Biochemist: A glutamate on a helix, ringed by binder side chains, marks our site on a DNA-binding protein from the Terrabacteria group.

The target is: MGAFERPLTCKQISERTGGAISAEAVRSFCHRGPRNHPLPHVRTGRSGKYIHIRPSVFDAWYEEEERRIAG

The starting nanobody is: QVQLQESGGGLVQAGGSLRLSCTASGRTFSYLTMGWFRQAPGKDREFVAAISASGRITDNAGSVKGRFTISRDNAKNTVYLQMNSLKPEDTAVYYCAAQEFFRLRPSENYNYWGQGTQVTVSS

The two are predicted to dock like this:
């Protein structure tokens, strides 16, 4: 096993939330401009079209975004 | 998909209290910002209160501040609205709502809505 957390697709992140957060919403969080608290991700594949996010990164980002926008 | 069911509405005298409950489907609840809105006859639906997914951040409309308290129990997939010092102007249908986004007040961000529960406050 790898020692590190497996990165997930936007769809897999959405599935991890039970669908409460849509894959489209996850993708939109990644596509935010740099001043708009984008969800950290890596782009993979030949054209860079695949987005991968570590679950711990998503959880940390979500909690911070909650404080930033709702607080 | 999230389904919401409100309960706890009814008739109460002015100065009294009620607690509304709203139960959400599945294990998705801990990723949802939850809110309460109300609509009185002949008026637009208005924001009452909201709570972040973690439960750490709340916001209340000025008209209910100090009287209403929103809370959540993520283990029971339930959000509550404790309504104290009720006034006749609090009479409305109360709607539970949920969203996948973060801003607490804008109703257009809320994607999931309950059927509503009637609260009637008599003089």
């Amino acid at each position: 096993m790898g020692a590190f957390e497996r990165p997930l697709t936007c769809k897999q992140i959405s599935e991890r939330t039970g669908g409460a957060i849509s894959a489209e919403a996850v993708r939109s969080f990644c596509h935010r401009g740099p001043r708009n608290h984008p969800l950290p991700h890596v782009r993979t594949g030949r054209s860079g079209k695949y987005i991968h996010i570590r679950p711990s990164v998503f959880d940390a980002w979500y909690e911070e975004e909650e404080r930033r926008i709702a607080g | 998909q999230v389904q919401l069911q409100e309960s706890g509405g009814g008739l109460v005298q002015a100065g009294g209290s009620l607690r509304l409950s709203c139960t959400a489907s599945g294990r998705t609840f801990s990723y949802l910002t939850m809110g309460w809105f109300r609509q009185a006859p002949g008026k637009d639906r208005e924001f009452v209160a909201a709570i972040s997914a973690s439960g750490r951040i709340t916001d209340n409309a000025g008209s209910v501040k100090g009287r209403f308290t929103i809370s959540r129990d993520n283990a029971k997939n339930t959000v509550y609205l404790q309504m104290n010092s009720l006034k006749p102007e609090d009479t409305a249908v109360y709607y539970c709502a949920a969203q996948e986004f973060f801003r607490l007040r804008p109703s257009e961000n809320y994607n999931y809505w309950g059927q509503g529960t009637q609260v009637t406050v008599s003089s």

Structural biologist: Every structure and binding outcome here is computed, not measured. Each trial is compared with the parent, the best design so far.

Biochemist: What do T28H, R56Y and E100M do to the binder?

Structural biologist: In CDR1, T28 rests on target G18 and A20. R56 in CDR2 forms a salt bridge with target E63, and E100 in CDR3 touches target I21 and hydrogen-bonds to the S22 backbone. Predicted binding is weaker. No reliable pose emerges, but losing those polar links may contribute.

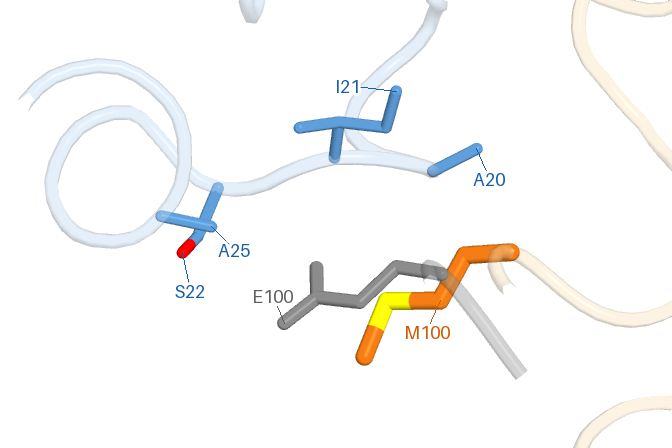
E100M near target I21 and S22, with the old side chain gray, the new orange and the target blue. The close-ups each come from a single predicted structure, whose polar contacts are dashed; some don't hold up in repeat predictions, and the text doesn't count them.

Biochemist: And T28S with A53S?

Structural biologist: T28 meets the target's G18 loop, while A53 in CDR2 lies against target Y62, its backbone bonding to the glutamate, E66. Predicted binding is essentially unchanged. S28 keeps the loop contacts, and S53 adds hydrogen bonds to target Y62 and E66 without evident benefit. The parent stays.

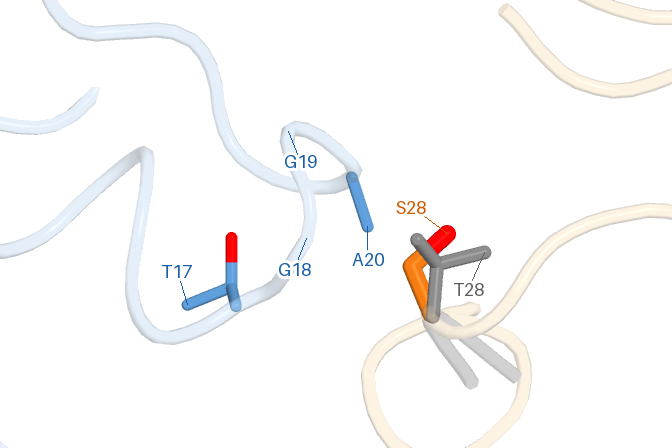
T28S beside target G18 and A20.

Biochemist: What about T28I, S52N, R56W and F101I?

Structural biologist: Besides the loop contact and salt bridge, these alter S52, which hydrogen-bonds to target E66, and F101, which touches target F29. The result is much weaker predicted binding, without a dependable pose. Bulkier CDR2 residues may fit poorly against the glutamates.

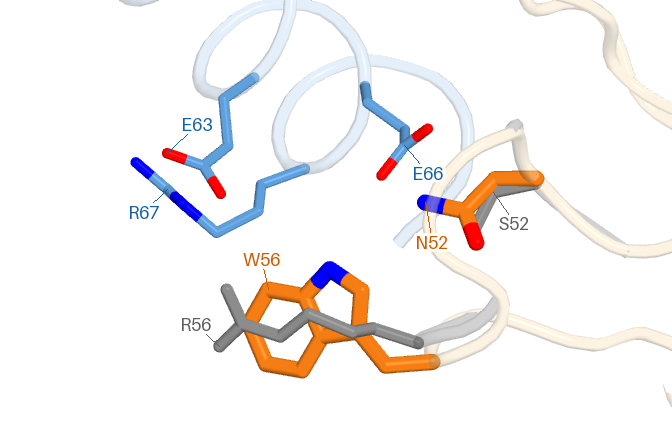
R56W and S52N overlaid on the parent's pose, near target E63, E66 and R67.

Biochemist: S52E and F102V?

Structural biologist: S52 bonds to target E66, and F102 nestles among target F29, W61, Y62, E65, E66 and I69. Predicted binding is far weaker. The placement is uncertain, but glutamate could repel E66, and valine offers less hydrophobic surface.

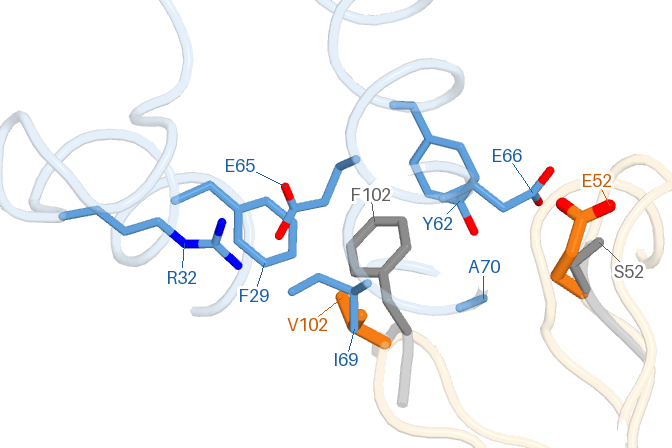
F102V and S52E overlaid on the parent's pose, near target F29, Y62 and E66.

Biochemist: How do S52D and A53L fare?

Structural biologist: Both original residues are small and sit against target E66. This pair gives far weaker predicted binding and no trustworthy pose. Charge repulsion and crowding are both plausible.

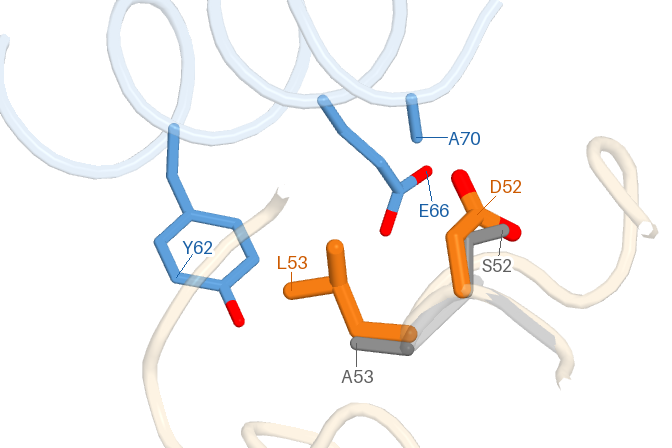
A53L and S52D overlaid on the parent's pose, near target Y62 and E66.

Biochemist: L32F with F102L?

Structural biologist: L32 in CDR1 touches target A20, and F102 covers the target's aromatic patch. Predicted binding weakens. With no settled pose, I cannot separate the ring added from the ring removed.

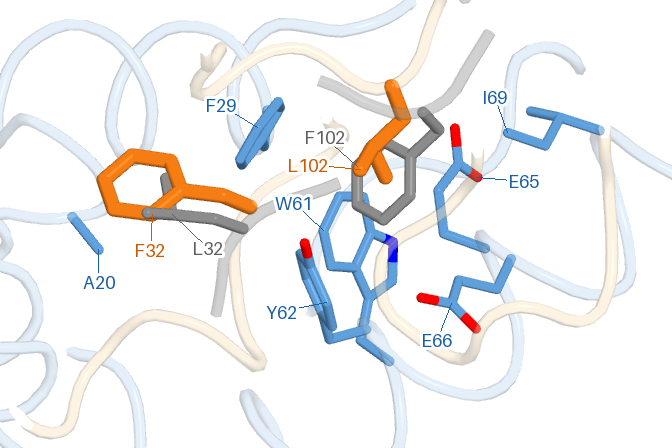
F102L and L32F with target A20, F29, W61 and Y62.

Biochemist: Y31F and S52P?

Structural biologist: Y31 lies on target T17 and I21, its backbone bonding to Y62, while S52 engages target E66. Binding is predicted to be weaker. The geometry is unresolved, though both hydroxyls disappear and proline might distort CDR2.

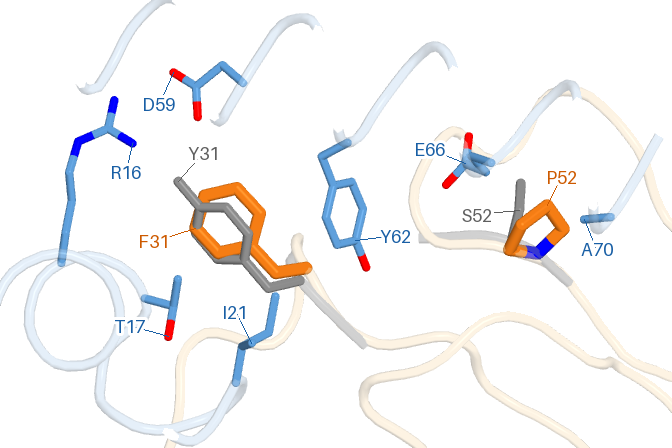
Y31F and S52P overlaid on the parent's pose, near target T17, Y62 and E66.

Biochemist: What of S52T, S54T and L104I?

Structural biologist: Both serines hydrogen-bond to target E66, and L104 in CDR3 touches target A70. Predicted binding comes out weaker, with no clear pose. Threonine keeps the hydroxyl, so branching near the backbone may be the difficulty.

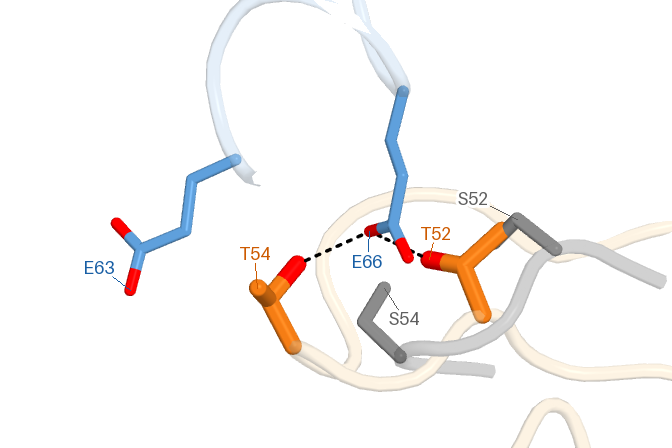
S54T and S52T beside target E63 and E66.

Biochemist: T28S, E100P, F102L and L104G together?

Structural biologist: The originals touch, respectively, the target's G18 loop, I21, aromatic patch and A70. Predicted binding holds about level, and the parent stays. S28 keeps its contacts, P100 and L102 only graze the target, and G104 has no lasting contact. Binder F101 gains contacts with target Y62 and E65, which may compensate.

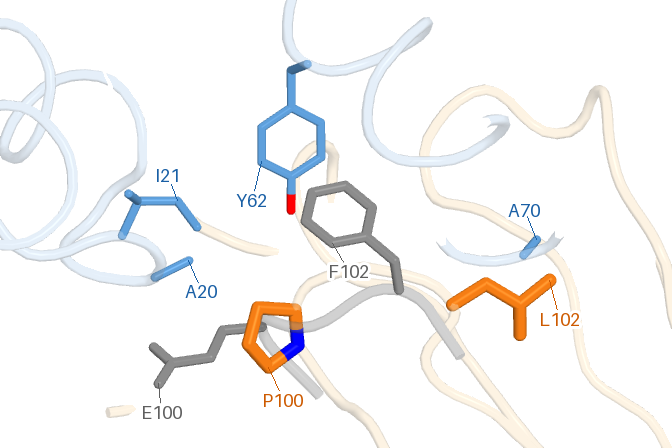
F102L and E100P near target I21, Y62 and A70, with the parent overlaid on the new pose.

Biochemist: T28Y, A53R, R56Q and R103L?

Structural biologist: In the parent these meet target G18, Y62, E63 and I69, respectively. Weaker binding is predicted, and the pose is indeterminate. Glutamine cannot preserve the salt bridge, and arginine may crowd position 53.

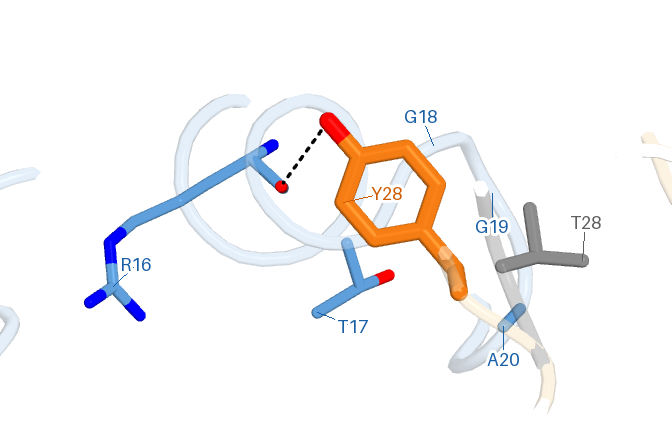
T28Y beside target T17, G18 and A20.

Biochemist: How about T28V, S52R, R56P and Y112R?

Structural biologist: T28, S52 and R56 meet target G18, E66 and E63, while Y112 has no stable contact. Predicted binding is much weaker, with no convincing pose. Arginine complements E66 in charge, but may be too large at 52.

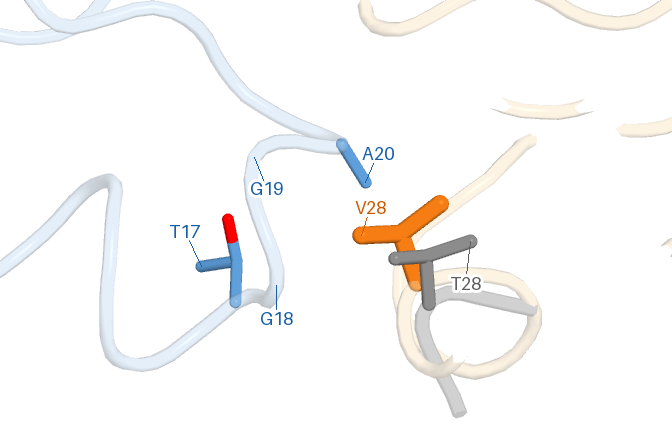
T28V overlaid on the parent's pose, near target G18 and A20.

Biochemist: R56S, E100P, F102R and N109Y?

Structural biologist: The first three positions contact the target's E63, I21 and aromatic patch, and N109 has no regular partner. Here predicted binding is weaker. Lacking a firm pose, I can only suspect the lost salt bridge and a charge introduced at a hydrophobic contact.

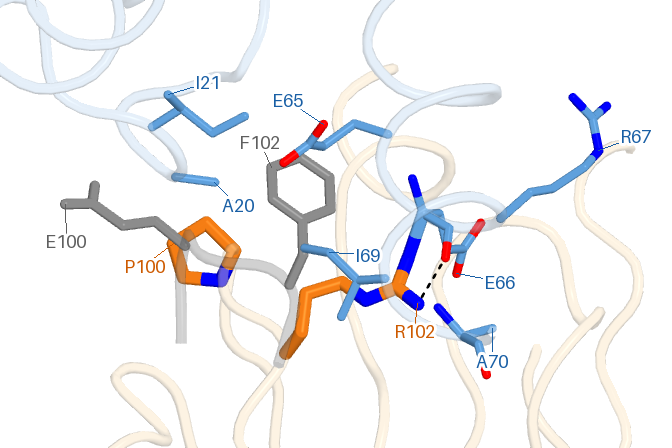
F102R and E100P with target I21, E65, E66 and I69.

Biochemist: T28S, A53S, E100P and N111Q?

Structural biologist: T28 touches the target's G18 loop, A53 its Y62 and E66, and E100 its I21 and S22. N111 makes no consistent contact. Predicted binding is much stronger, and this becomes the parent. S28 retains the loop, S53 hydrogen-bonds to target Y62 and E66, P100 brushes target A20, and Q111 finds no partner. Binder Y31 loses target I21. Since T28S with A53S is neutral, E100P or N111Q probably matters, perhaps by shaping CDR3. The contacts alone don't explain the gain.

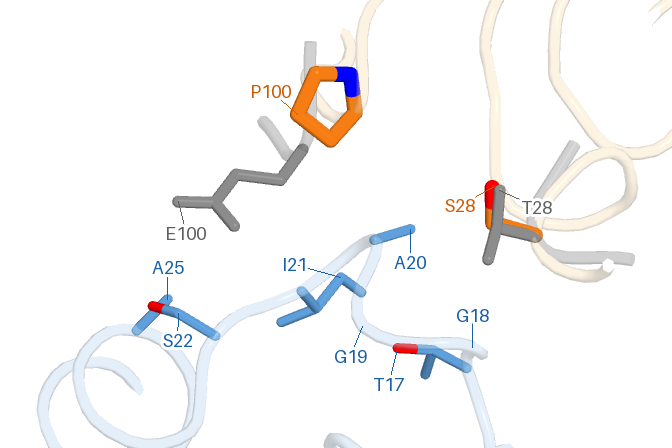
T28S and E100P near target G18, A20 and I21.

Biochemist: S54R and L104G on that parent?

Structural biologist: S54 bonds to target E66 through side chain and backbone, and L104 touches target A70. Predicted binding strengthens, so both substitutions carry forward. R54 lies against target E63, G104 has no steady partner, and binder Y31 gains target R16 and F58. S52 loses its hydrogen bond to target E66, S53 its bond to target Y62, and S28 its contact with target A20. Positive charge beside the acidic helix may outweigh those losses, though glycine could contribute.

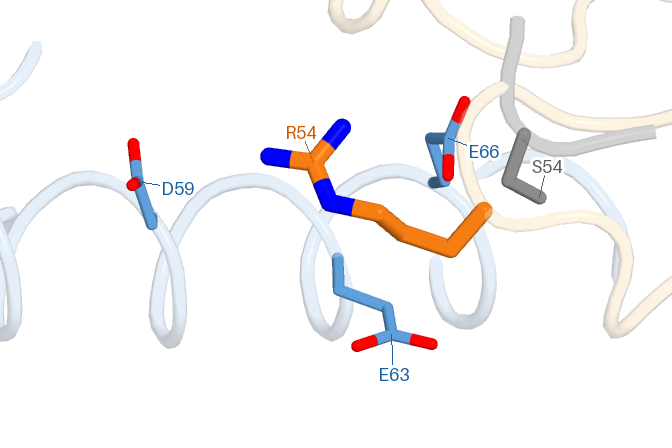
S54R near target D59, E63 and E66.

Biochemist: S28K, F102Y and R103Y?

Structural biologist: In this parent, S28 skims the target's G18 loop, F102 now rests on target A70, and R103 grazes target I69. Far weaker binding is predicted, with no reliable placement. Lysine near target R16 could be unfavorable, as could losing arginine near the acidic helix.

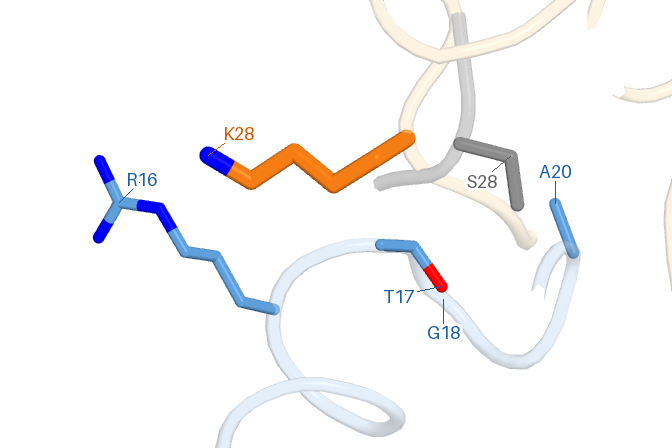
S28K beside target R16, T17 and G18.

Biochemist: R27K, Y31W and P100V?

Structural biologist: R27 in CDR1 bonds to the target's E15 backbone. Y31 hydrogen-bonds to target R16 and D59 and also lies against T17, F58 and Y62. P100 touches target I21. Predicted binding is stronger, making this the parent. K27 meets target G18, and V100 lightly touches target A20, I21 and Y62. W31 covers target R16, T17, F58 and Y62, keeping its backbone bond to Y62, while binder F101 loses its own. The broader ring may repay the lost tyrosine hydrogen bonds, but its effect isn't isolated.

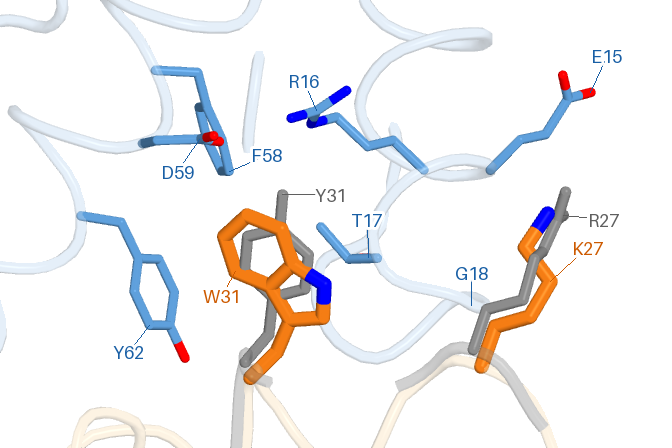
Y31W and R27K with target E15, R16, G18, F58 and Y62.

Biochemist: S28I, S52D and V100P?

Structural biologist: S28 touches target G18, S52 sits against target E66, and V100 skims the target around I21. Predicted binding is far weaker, without a credible pose. Earlier parents accommodate P100, so I suspect aspartate beside E66, or the bulkier I28.

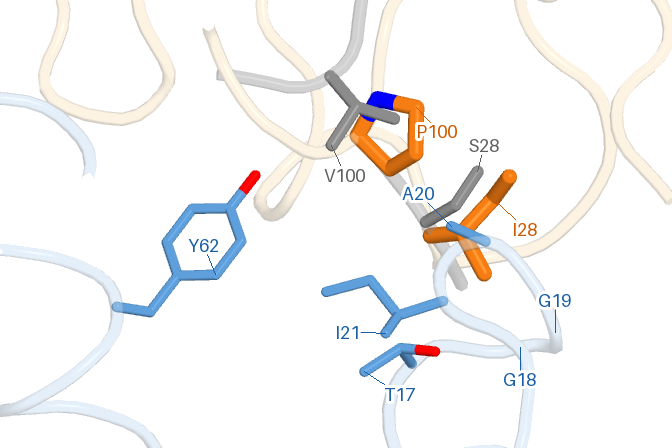
S28I and V100P near target G18, A20 and I21.

Biochemist: Which design is best overall?

Structural biologist: The one carrying R27K, T28S, Y31W, A53S, S54R, E100V, L104G and N111Q, with much stronger predicted binding than the start. Its sequence is: QVQLQESGGGLVQAGGSLRLSCTASGKSFSWLTMGWFRQAPGKDREFVAAISSRGRITDNAGSVKGRFTISRDNAKNTVYLQMNSLKPEDTAVYYCAAQVFFRGRPSENYQYWGQGTQVTVSS

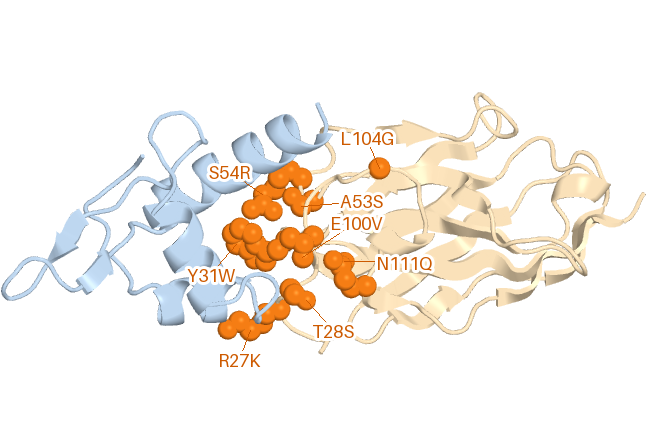
The final complex, with the target pale blue, the binder pale orange and the substituted side chains as orange spheres.

Biochemist: So what does this target want?

Structural biologist: The predictions favor small hydroxyl-bearing residues around target E66, here binder T33, S52 and S53, and arginines at 54 and 56 beside target E63. They also favor aromatic rings flanking target Y62: binder W31 toward target R16 and F58, and binder F101 over target I21, F29 and I69, much of the patch F102 initially occupies. Serine suits binder position 28, and the improved designs have proline or valine at 100.

The predictions argue against bulk at 28 or 53, removing R56, and replacing S52, especially with a charged residue. Every such variant has weaker predicted binding, although each carries other substitutions too.